Designing an antibody against a Yokenella regensburgei toxin

Our target is a toxin from the bacterium Yokenella regensburgei, or possibly one domain of it. The site we are looking at brings together a helical stretch near the N terminus, a helix near the C terminus, and a strand and loop that precede that helix.

Here is the toxin: MDAIFVELPPFERSRALYLSDERFRELQIVLLQNPHAGEVIQHTGGLRKLRFKDVMRGKGTHGGLRIIYYWWQQRMQFLLFTLYNKNEMTDLTKEQCQVLAQLLRQRVRGL

And here is our starting antibody Fv: VH: QVQLVQSGAEVKKPGASVKVSCKAFGYTFTVDYIHWVRQAPGQGLEWVGWIAPRNGKTNYAQKFQGRVTMTRDTSISTAYMELSRLRSDDTAVYYCARLDIITNSLGIWGQGTMVTVSS VL: DIQMTQSPSSVSASVGDRVTIACRASESIDLELNWYQQRPGKAPQLLIYAASRLQSGVPSRFSGSGSGTDFTLTINSLQPEDFATYYCQQDRSGRWTFGGGTKLEIK

In silico complex, binder last:
């Protein structure tokens, strides 16, 4: 499958904290193998939450990561929105979800 | 309650260095960035730079390259900003602030640390 | 670095007035603009992020608009506690910059 990975600014900032380049390549392979691996987040316009540990079958400092992304099938693009460690913080707040949903609308609708 | 508490006021001579501390309470220190912003008396806000407590990476405003060093000690949830070769125009209140990675904005600020540089 | 220009540098207005503060970026910053309020002797406080999103706890009389290079902070029905200095700040580039500030004085 040919697809492009687009890092949105919150993902760039959070990846710098949590993922080596090697681990990021592993994430890309997981998404290429199954673009729908993440669970849809309600009321976001189709953002998905992937549990990185569950897909990679490994343990380590990456355990408990949640990847927020969108599979834009029409453009063959993965839009990577953010990531966080569930062990260090709770799920995204409603306000944070609204910010991410707005970024999705702007990106997909070209606004 | 989430807060940032800074070290007390400093008086320094030109040519000296100052190190300001910023201790985080009420959240996991390593989840976000810490920014430093200064304000000279009667003047506006000036961005100094940021540090990522998780890995120690920094980014400095060009004006401060070579004179500022930002560090942290994750065992005590504390960020530091050191400014060297002080001049009188470095007299300012120095603030630390917590970045919200999602909104890219500074919602939590320390109380500020006055640094006075006088001969 | 991206330069941020605020106007006016100061404004005098009465309680109940509508006040508008402008901020211009030297190049497009899309929606990557924040507004801060600083009361005398206090640390700055976030009012608005992403050009138009109100921070939690900020009164609805504050609003932000704009995109690209031209941005506006509007205060409807000015209150005595709004006496403060207001700063815009871009977060588009890796090196943040603030506007010069607008001091709001109540007549």

Every structure and binding change here comes from computer prediction, with nothing measured. Antibody residues carry HC or LC, for heavy or light chain, and unlabelled residues belong to the toxin. Numbering runs sequentially along each chain. Each variant is built on the best design so far, which we call the parent.

1. We begin with HC N55P, in CDR-H2. Next to the parent, this variant is predicted to bind far worse. HC Asn55 hydrogen-bonds to the backbone of Ala16. Proline cannot donate such a bond and also constrains its loop, so either effect could be responsible, but the variant's pose is too uncertain to tell us.

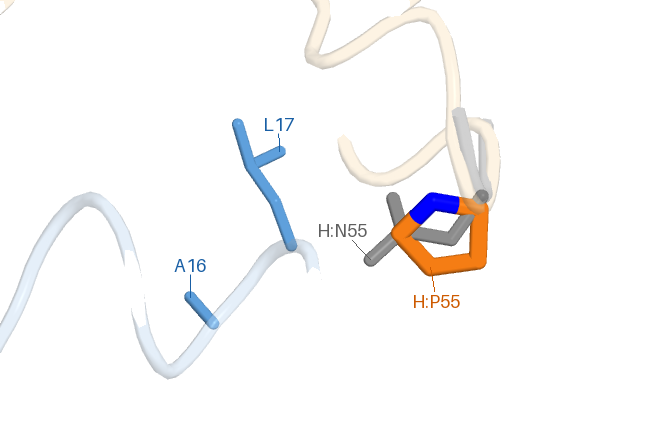
HC N55P is laid onto the parent's pose beside Ala16 and Leu17, with the old side chain gray, the new one orange and toxin residues blue. The close-ups each come from a single predicted structure, whose polar contacts are dashed; the description keeps to bonds found in a majority of the models.

2. For HC Y33F/I101T with LC L31I, the prediction is a large loss of affinity. In the parent, HC Tyr33 and HC Ile101 both hydrogen-bond with Arg13 and lie against Leu17, while LC Leu31 grazes Gln106. Phenylalanine lacks tyrosine's hydroxyl, and threonine offers less nonpolar surface than isoleucine. Both might loosen the hold on the N-terminal helix, although we have no reliable new structure to check.

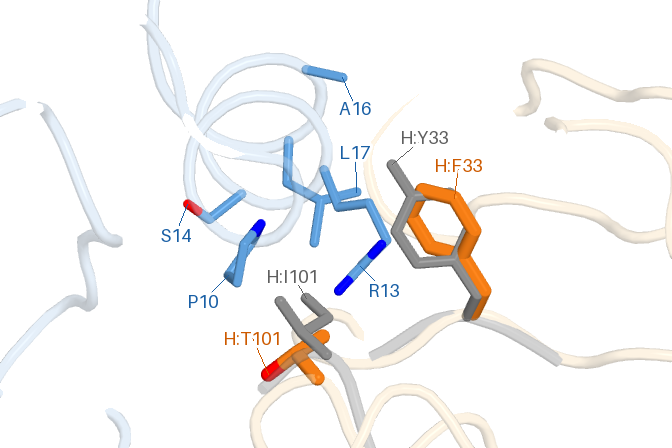
HC Y33F/I101T is overlaid on the parent's pose, with Pro10, Arg13, Ser14, Ala16 and Leu17.

3. Now take LC L31I alone, in CDR-L1. Modeling suggests that the antibody loses affinity. The mutation only moves a side-chain branch, and with the new pose unresolved, leucine's faint contact with Gln106 doesn't explain the loss. The drop is smaller than the previous one, which suggests that the HC pair did harm of its own.

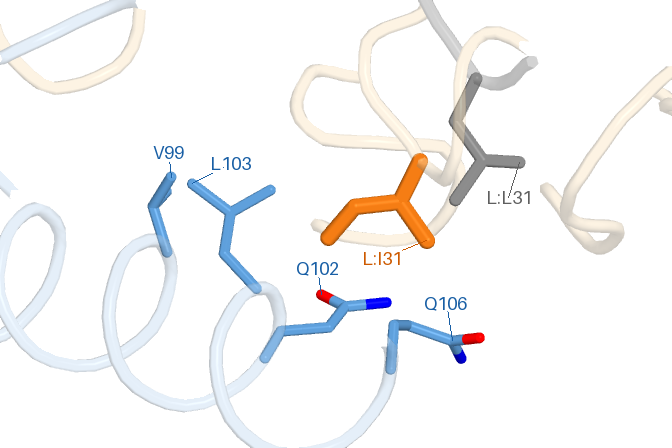
LC L31I is shown with Val99, Gln102, Leu103 and Gln106.

4. The HC V31T/D100S variant with LC L31V is expected to bind far worse than the parent. HC Val31, in CDR-H1, rests against Glu88, and HC Asp100, in CDR-H3, only brushes Gln96. Threonine adds polarity, serine removes a charge and valine shortens LC Leu31, but without a dependable pose we cannot divide the blame.

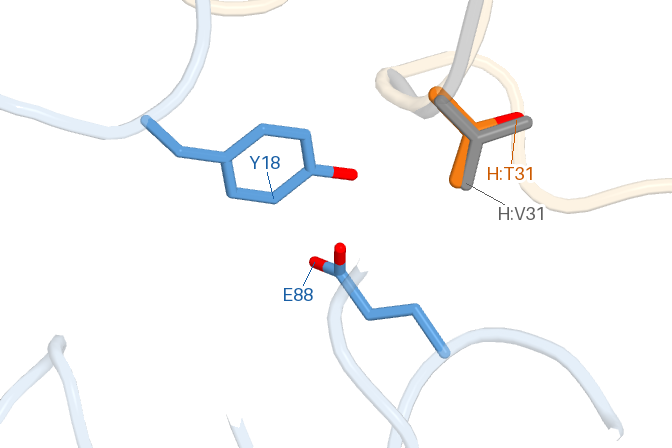
HC V31T is placed on the parent's pose near Tyr18 and Glu88.

5. HC T28K/A52L/R54Y is predicted to be affinity-reducing. In the parent, HC Thr28 hydrogen-bonds to the backbone of Glu88, and HC Ala52 just reaches Leu17. HC Arg54 lies across Leu17 and Tyr18 and forms a salt bridge with Glu88. The new contacts are uncertain, but tyrosine cannot supply that positive charge, so a weaker hold on Glu88 is plausible.

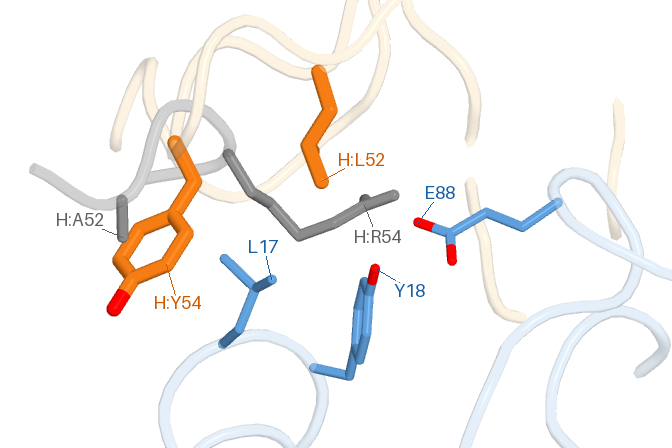
HC A52L/R54Y is shown with Leu17, Tyr18 and Glu88.

6. With HC V31L/N104G and LC L31V, modeling suggests a steep fall in affinity. Leucine adds bulk where HC Val31 meets Glu88, glycine removes the side chain that HC Asn104 sets against Arg13, and LC Leu31 is shortened again. Any of these could matter, and no clear pose emerges.

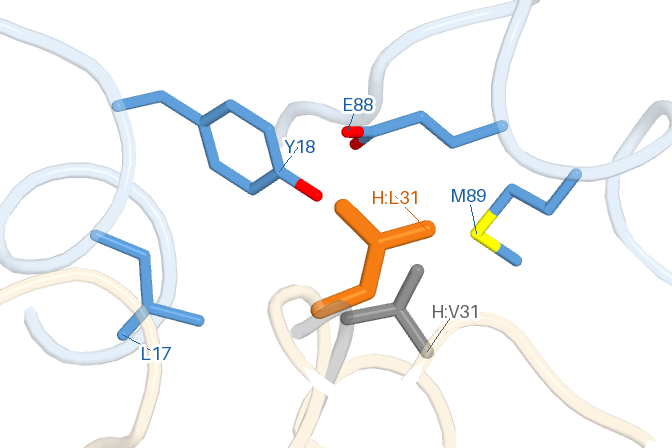
HC V31L is superposed on the parent's pose, with Leu17, Tyr18, Glu88 and Met89.

7. Next comes HC R54Y with LC L31H/S56N, which in the model binds far worse than the parent. Both LC positions start at the fringe, LC Leu31 by Gln106 and LC Ser56 by Glu95. Losing the arginine that pairs with Glu88 is again a suspect, though the variant cannot be placed reliably.

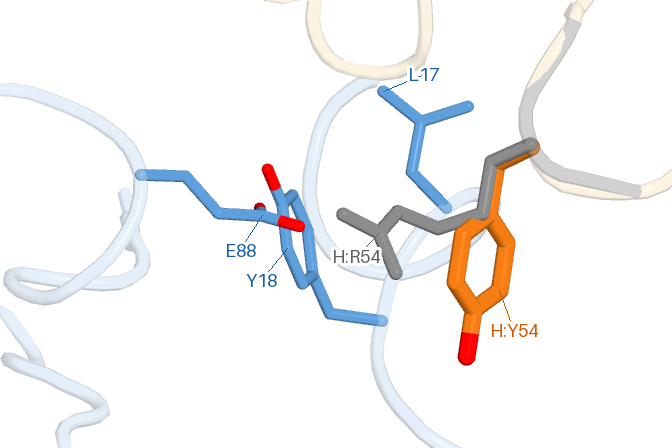
HC R54Y is laid onto the parent's pose beside Leu17, Tyr18 and Glu88.

8. For HC R54Y with LC L31Y/Y49L, the computed verdict is reduced affinity. Besides removing the arginine and enlarging the residue near Gln106, this takes away the framework ring, LC Tyr49, that leans on Val99. The pose is again doubtful. Every variant with HC R54Y has ranked below the parent, but none isolates it.

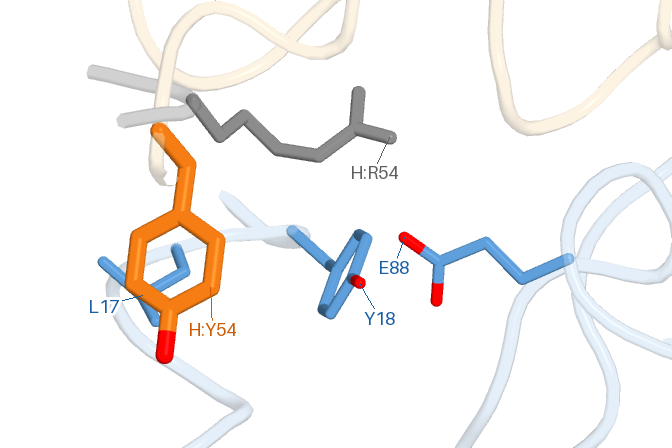
HC R54Y appears with Leu17, Tyr18 and Glu88.

9. Upon HC R54H/N55W/D100L, modeling suggests a large loss of affinity. Histidine, being mostly neutral, is probably a poor partner for Glu88. Bulky tryptophan replaces the asparagine bonded to Ala16, and leucine removes a charge near Gln96. The new arrangement is uncertain, and our parent is still the starting design.

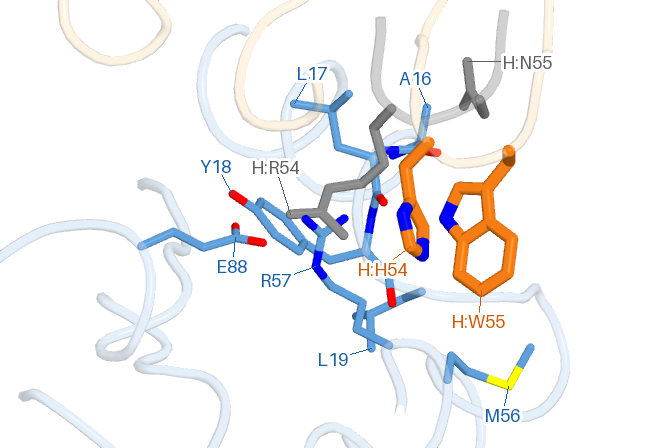
HC R54H/N55W is shown with Ala16, Leu17, Tyr18, Leu19, Met56, Arg57 and Glu88.

10. We turn to LC R53L, in CDR-L2. Next to the parent, this variant is predicted to bind far better. LC Arg53 touches Gln102 but sits close to another positive charge, Arg105. Leucine nestles against Gln102, Leu103 and Gln106, so it probably both relieves repulsion and fits the helix better.

The pose also shifts. The backbone of HC Ile101 now bonds to Thr82 instead of Arg13, and that residue picks up Met89. HC Asn104 moves from Arg13 to Pro9, and HC Asn55 loses its bond to Ala16. We carry LC R53L forward.

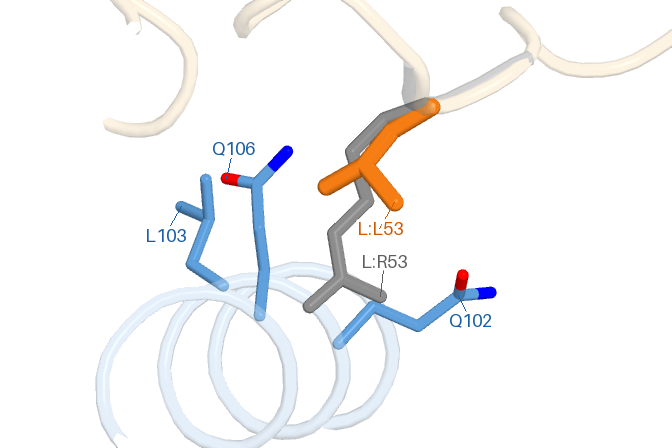
LC R53L is shown with Gln102, Leu103 and Gln106, the old antibody laid onto the new pose.

11. HC I102L with LC W96F is predicted to be affinity-enhancing. The mutated residues tell us little: either isomer at HC 102 contacts Gln96, Val99 and Leu100, and either ring at LC 96 only skims Arg13. The gain may arise elsewhere, since HC Thr30 now hydrogen-bonds to Glu88, HC Arg54 adds a salt bridge with Asp54, and HC Leu99 meets Arg13. Both mutations join the parent.

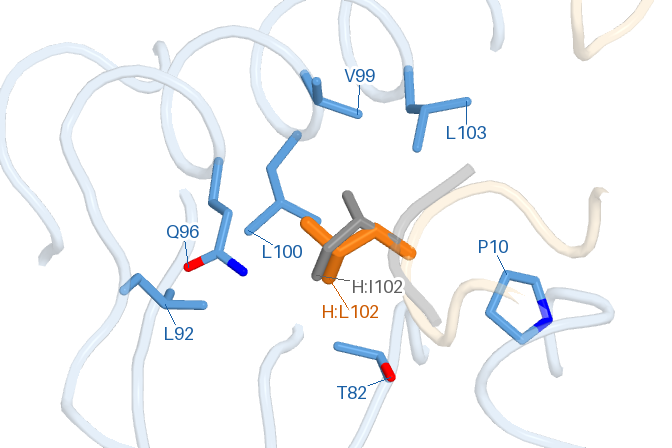
HC I102L is shown among Pro10, Thr82, Leu92, Gln96, Val99, Leu100 and Leu103.

12. With LC S56H, modeling suggests that the antibody retains about the same affinity. In this parent LC Ser56 hydrogen-bonds to Glu95. Histidine finds no lasting partner, and HC Leu102 slips off Val99. That peripheral hydrogen bond therefore seems to be worth little, and we keep the parent as it is.

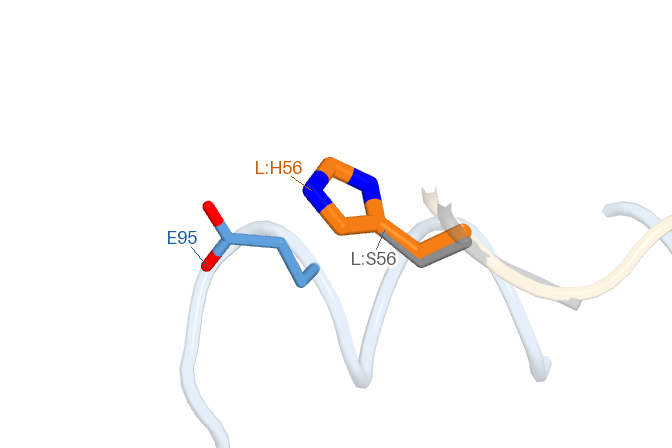
LC S56H is shown with Glu95.

13. The HC R54W variant is expected to bind far worse than the parent. Here the arginine lies on Tyr18 and forms salt bridges with both Asp54 and Glu88. Tryptophan is large but uncharged, and gives no trustworthy pose. This single mutation supports our suspicion from tyrosine and histidine that a ring cannot stand in for a long, positive side chain here.

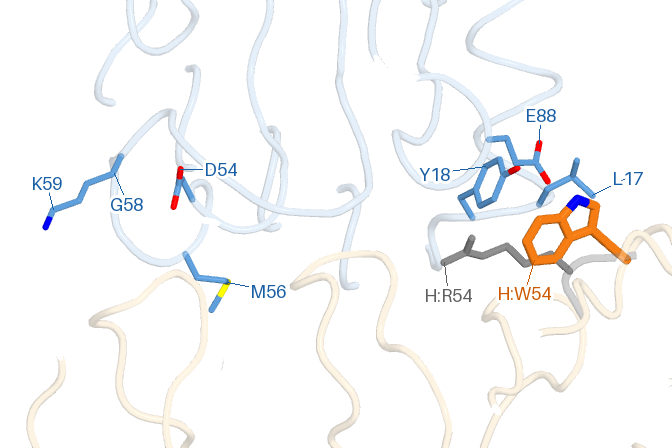
HC R54W is shown with Leu17, Tyr18, Asp54, Met56, Gly58, Lys59 and Glu88.

14. For LC Y49F/D91G/G94D, the prediction is increased affinity. LC Phe49 covers Val99 and Leu103 as tyrosine did, so the hydroxyl looks dispensable. In CDR-L3, LC Gly91 bonds through its backbone to Arg13, which the aspartate hardly reached, while LC 94 stays in marginal contact. LC Phe96 settles against Arg13 as HC Leu99 leaves it, and CDR-H3 also gives up contacts with Val99 and Pro9. A closer LC grip on Arg13 may explain the gain, and all three mutations go forward.

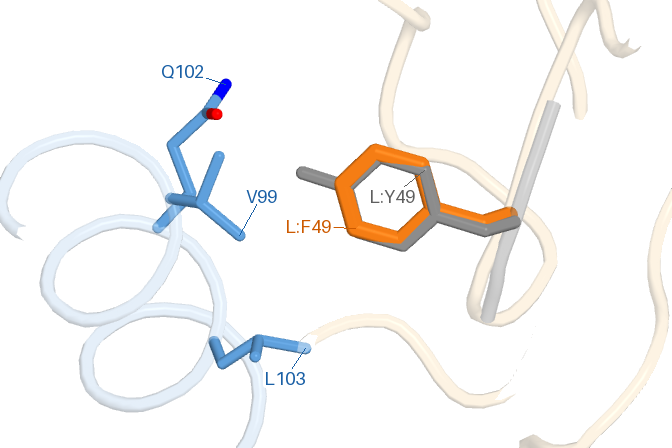
LC Y49F is shown with Val99, Gln102 and Leu103.

15. Now consider HC L102I with LC E32D/G91Y. Next to the parent, it is predicted to bind better. The restored HC Ile102 trades Thr82 for Val99. LC Tyr91 keeps the backbone bond to Arg13 and adds contact with Pro9, while LC Asp94 gains a salt bridge with Arg13. The shorter LC Asp32 stays on Pro9 but loses the salt bridge with Arg107, which also parts from LC Leu31. The gains presumably outweigh these losses, though no single mutation can take the credit. We keep all three.

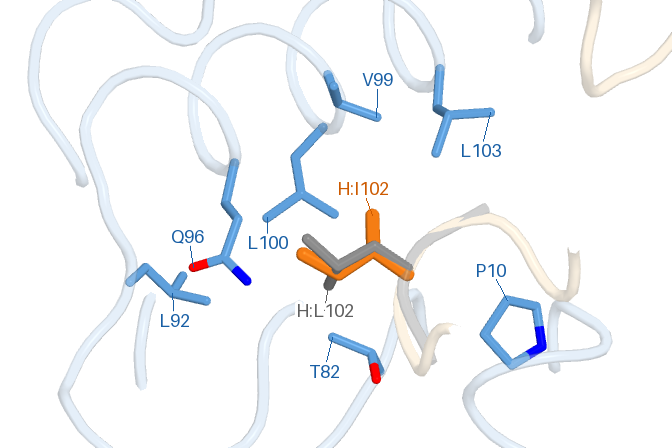
HC L102I is shown among Pro10, Thr82, Leu92, Gln96, Val99, Leu100 and Leu103.

That variant is our best overall, with a confidently modelled interface and far better predicted binding than the start. Its HC is back to the starting sequence, and its LC carries E32D/Y49F/R53L/D91Y/G94D/W96F.

Here is its sequence: VH: QVQLVQSGAEVKKPGASVKVSCKAFGYTFTVDYIHWVRQAPGQGLEWVGWIAPRNGKTNYAQKFQGRVTMTRDTSISTAYMELSRLRSDDTAVYYCARLDIITNSLGIWGQGTMVTVSS VL: DIQMTQSPSSVSASVGDRVTIACRASESIDLDLNWYQQRPGKAPQLLIFAASLLQSGVPSRFSGSGSGTDFTLTINSLQPEDFATYYCQQYRSDRFTFGGGTKLEIK

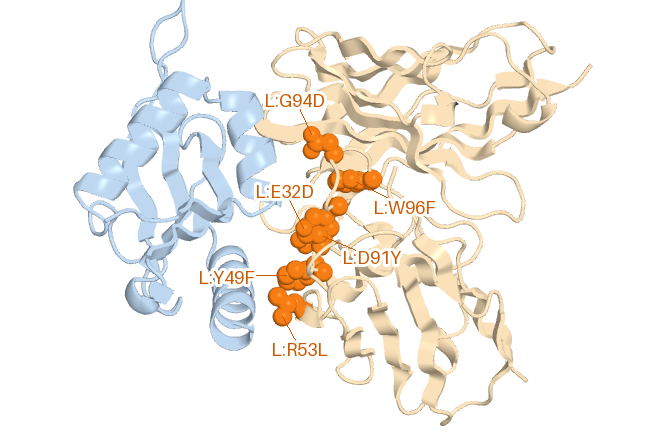
The final complex has the toxin in pale blue, the antibody in pale orange and the side chains that differ from the start as orange spheres.

So what does this toxin want from a binder? Along the C-terminal helix, the predictions favor nonpolar side chains: HC Ile102 on Val99 and Leu100, and LC Phe49 and LC Leu53 around Leu103. At Glu88 they favor the positive charge of HC Arg54, with HC Thr28 and HC Val31 alongside, while HC Ile101 reaches Thr82 and Met89. Around Pro9 and Arg13 they favor rings, hydrogen bonds and a negative charge, supplied by HC Tyr33, HC Asn104, LC Tyr91, LC Phe96 and LC Asp94, although that evidence comes from combined mutations. They argue against a positive charge at LC 53 beside Arg105, an aromatic residue at HC 54 and, at least in the starting pose, proline at HC 55 or isoleucine at LC 31.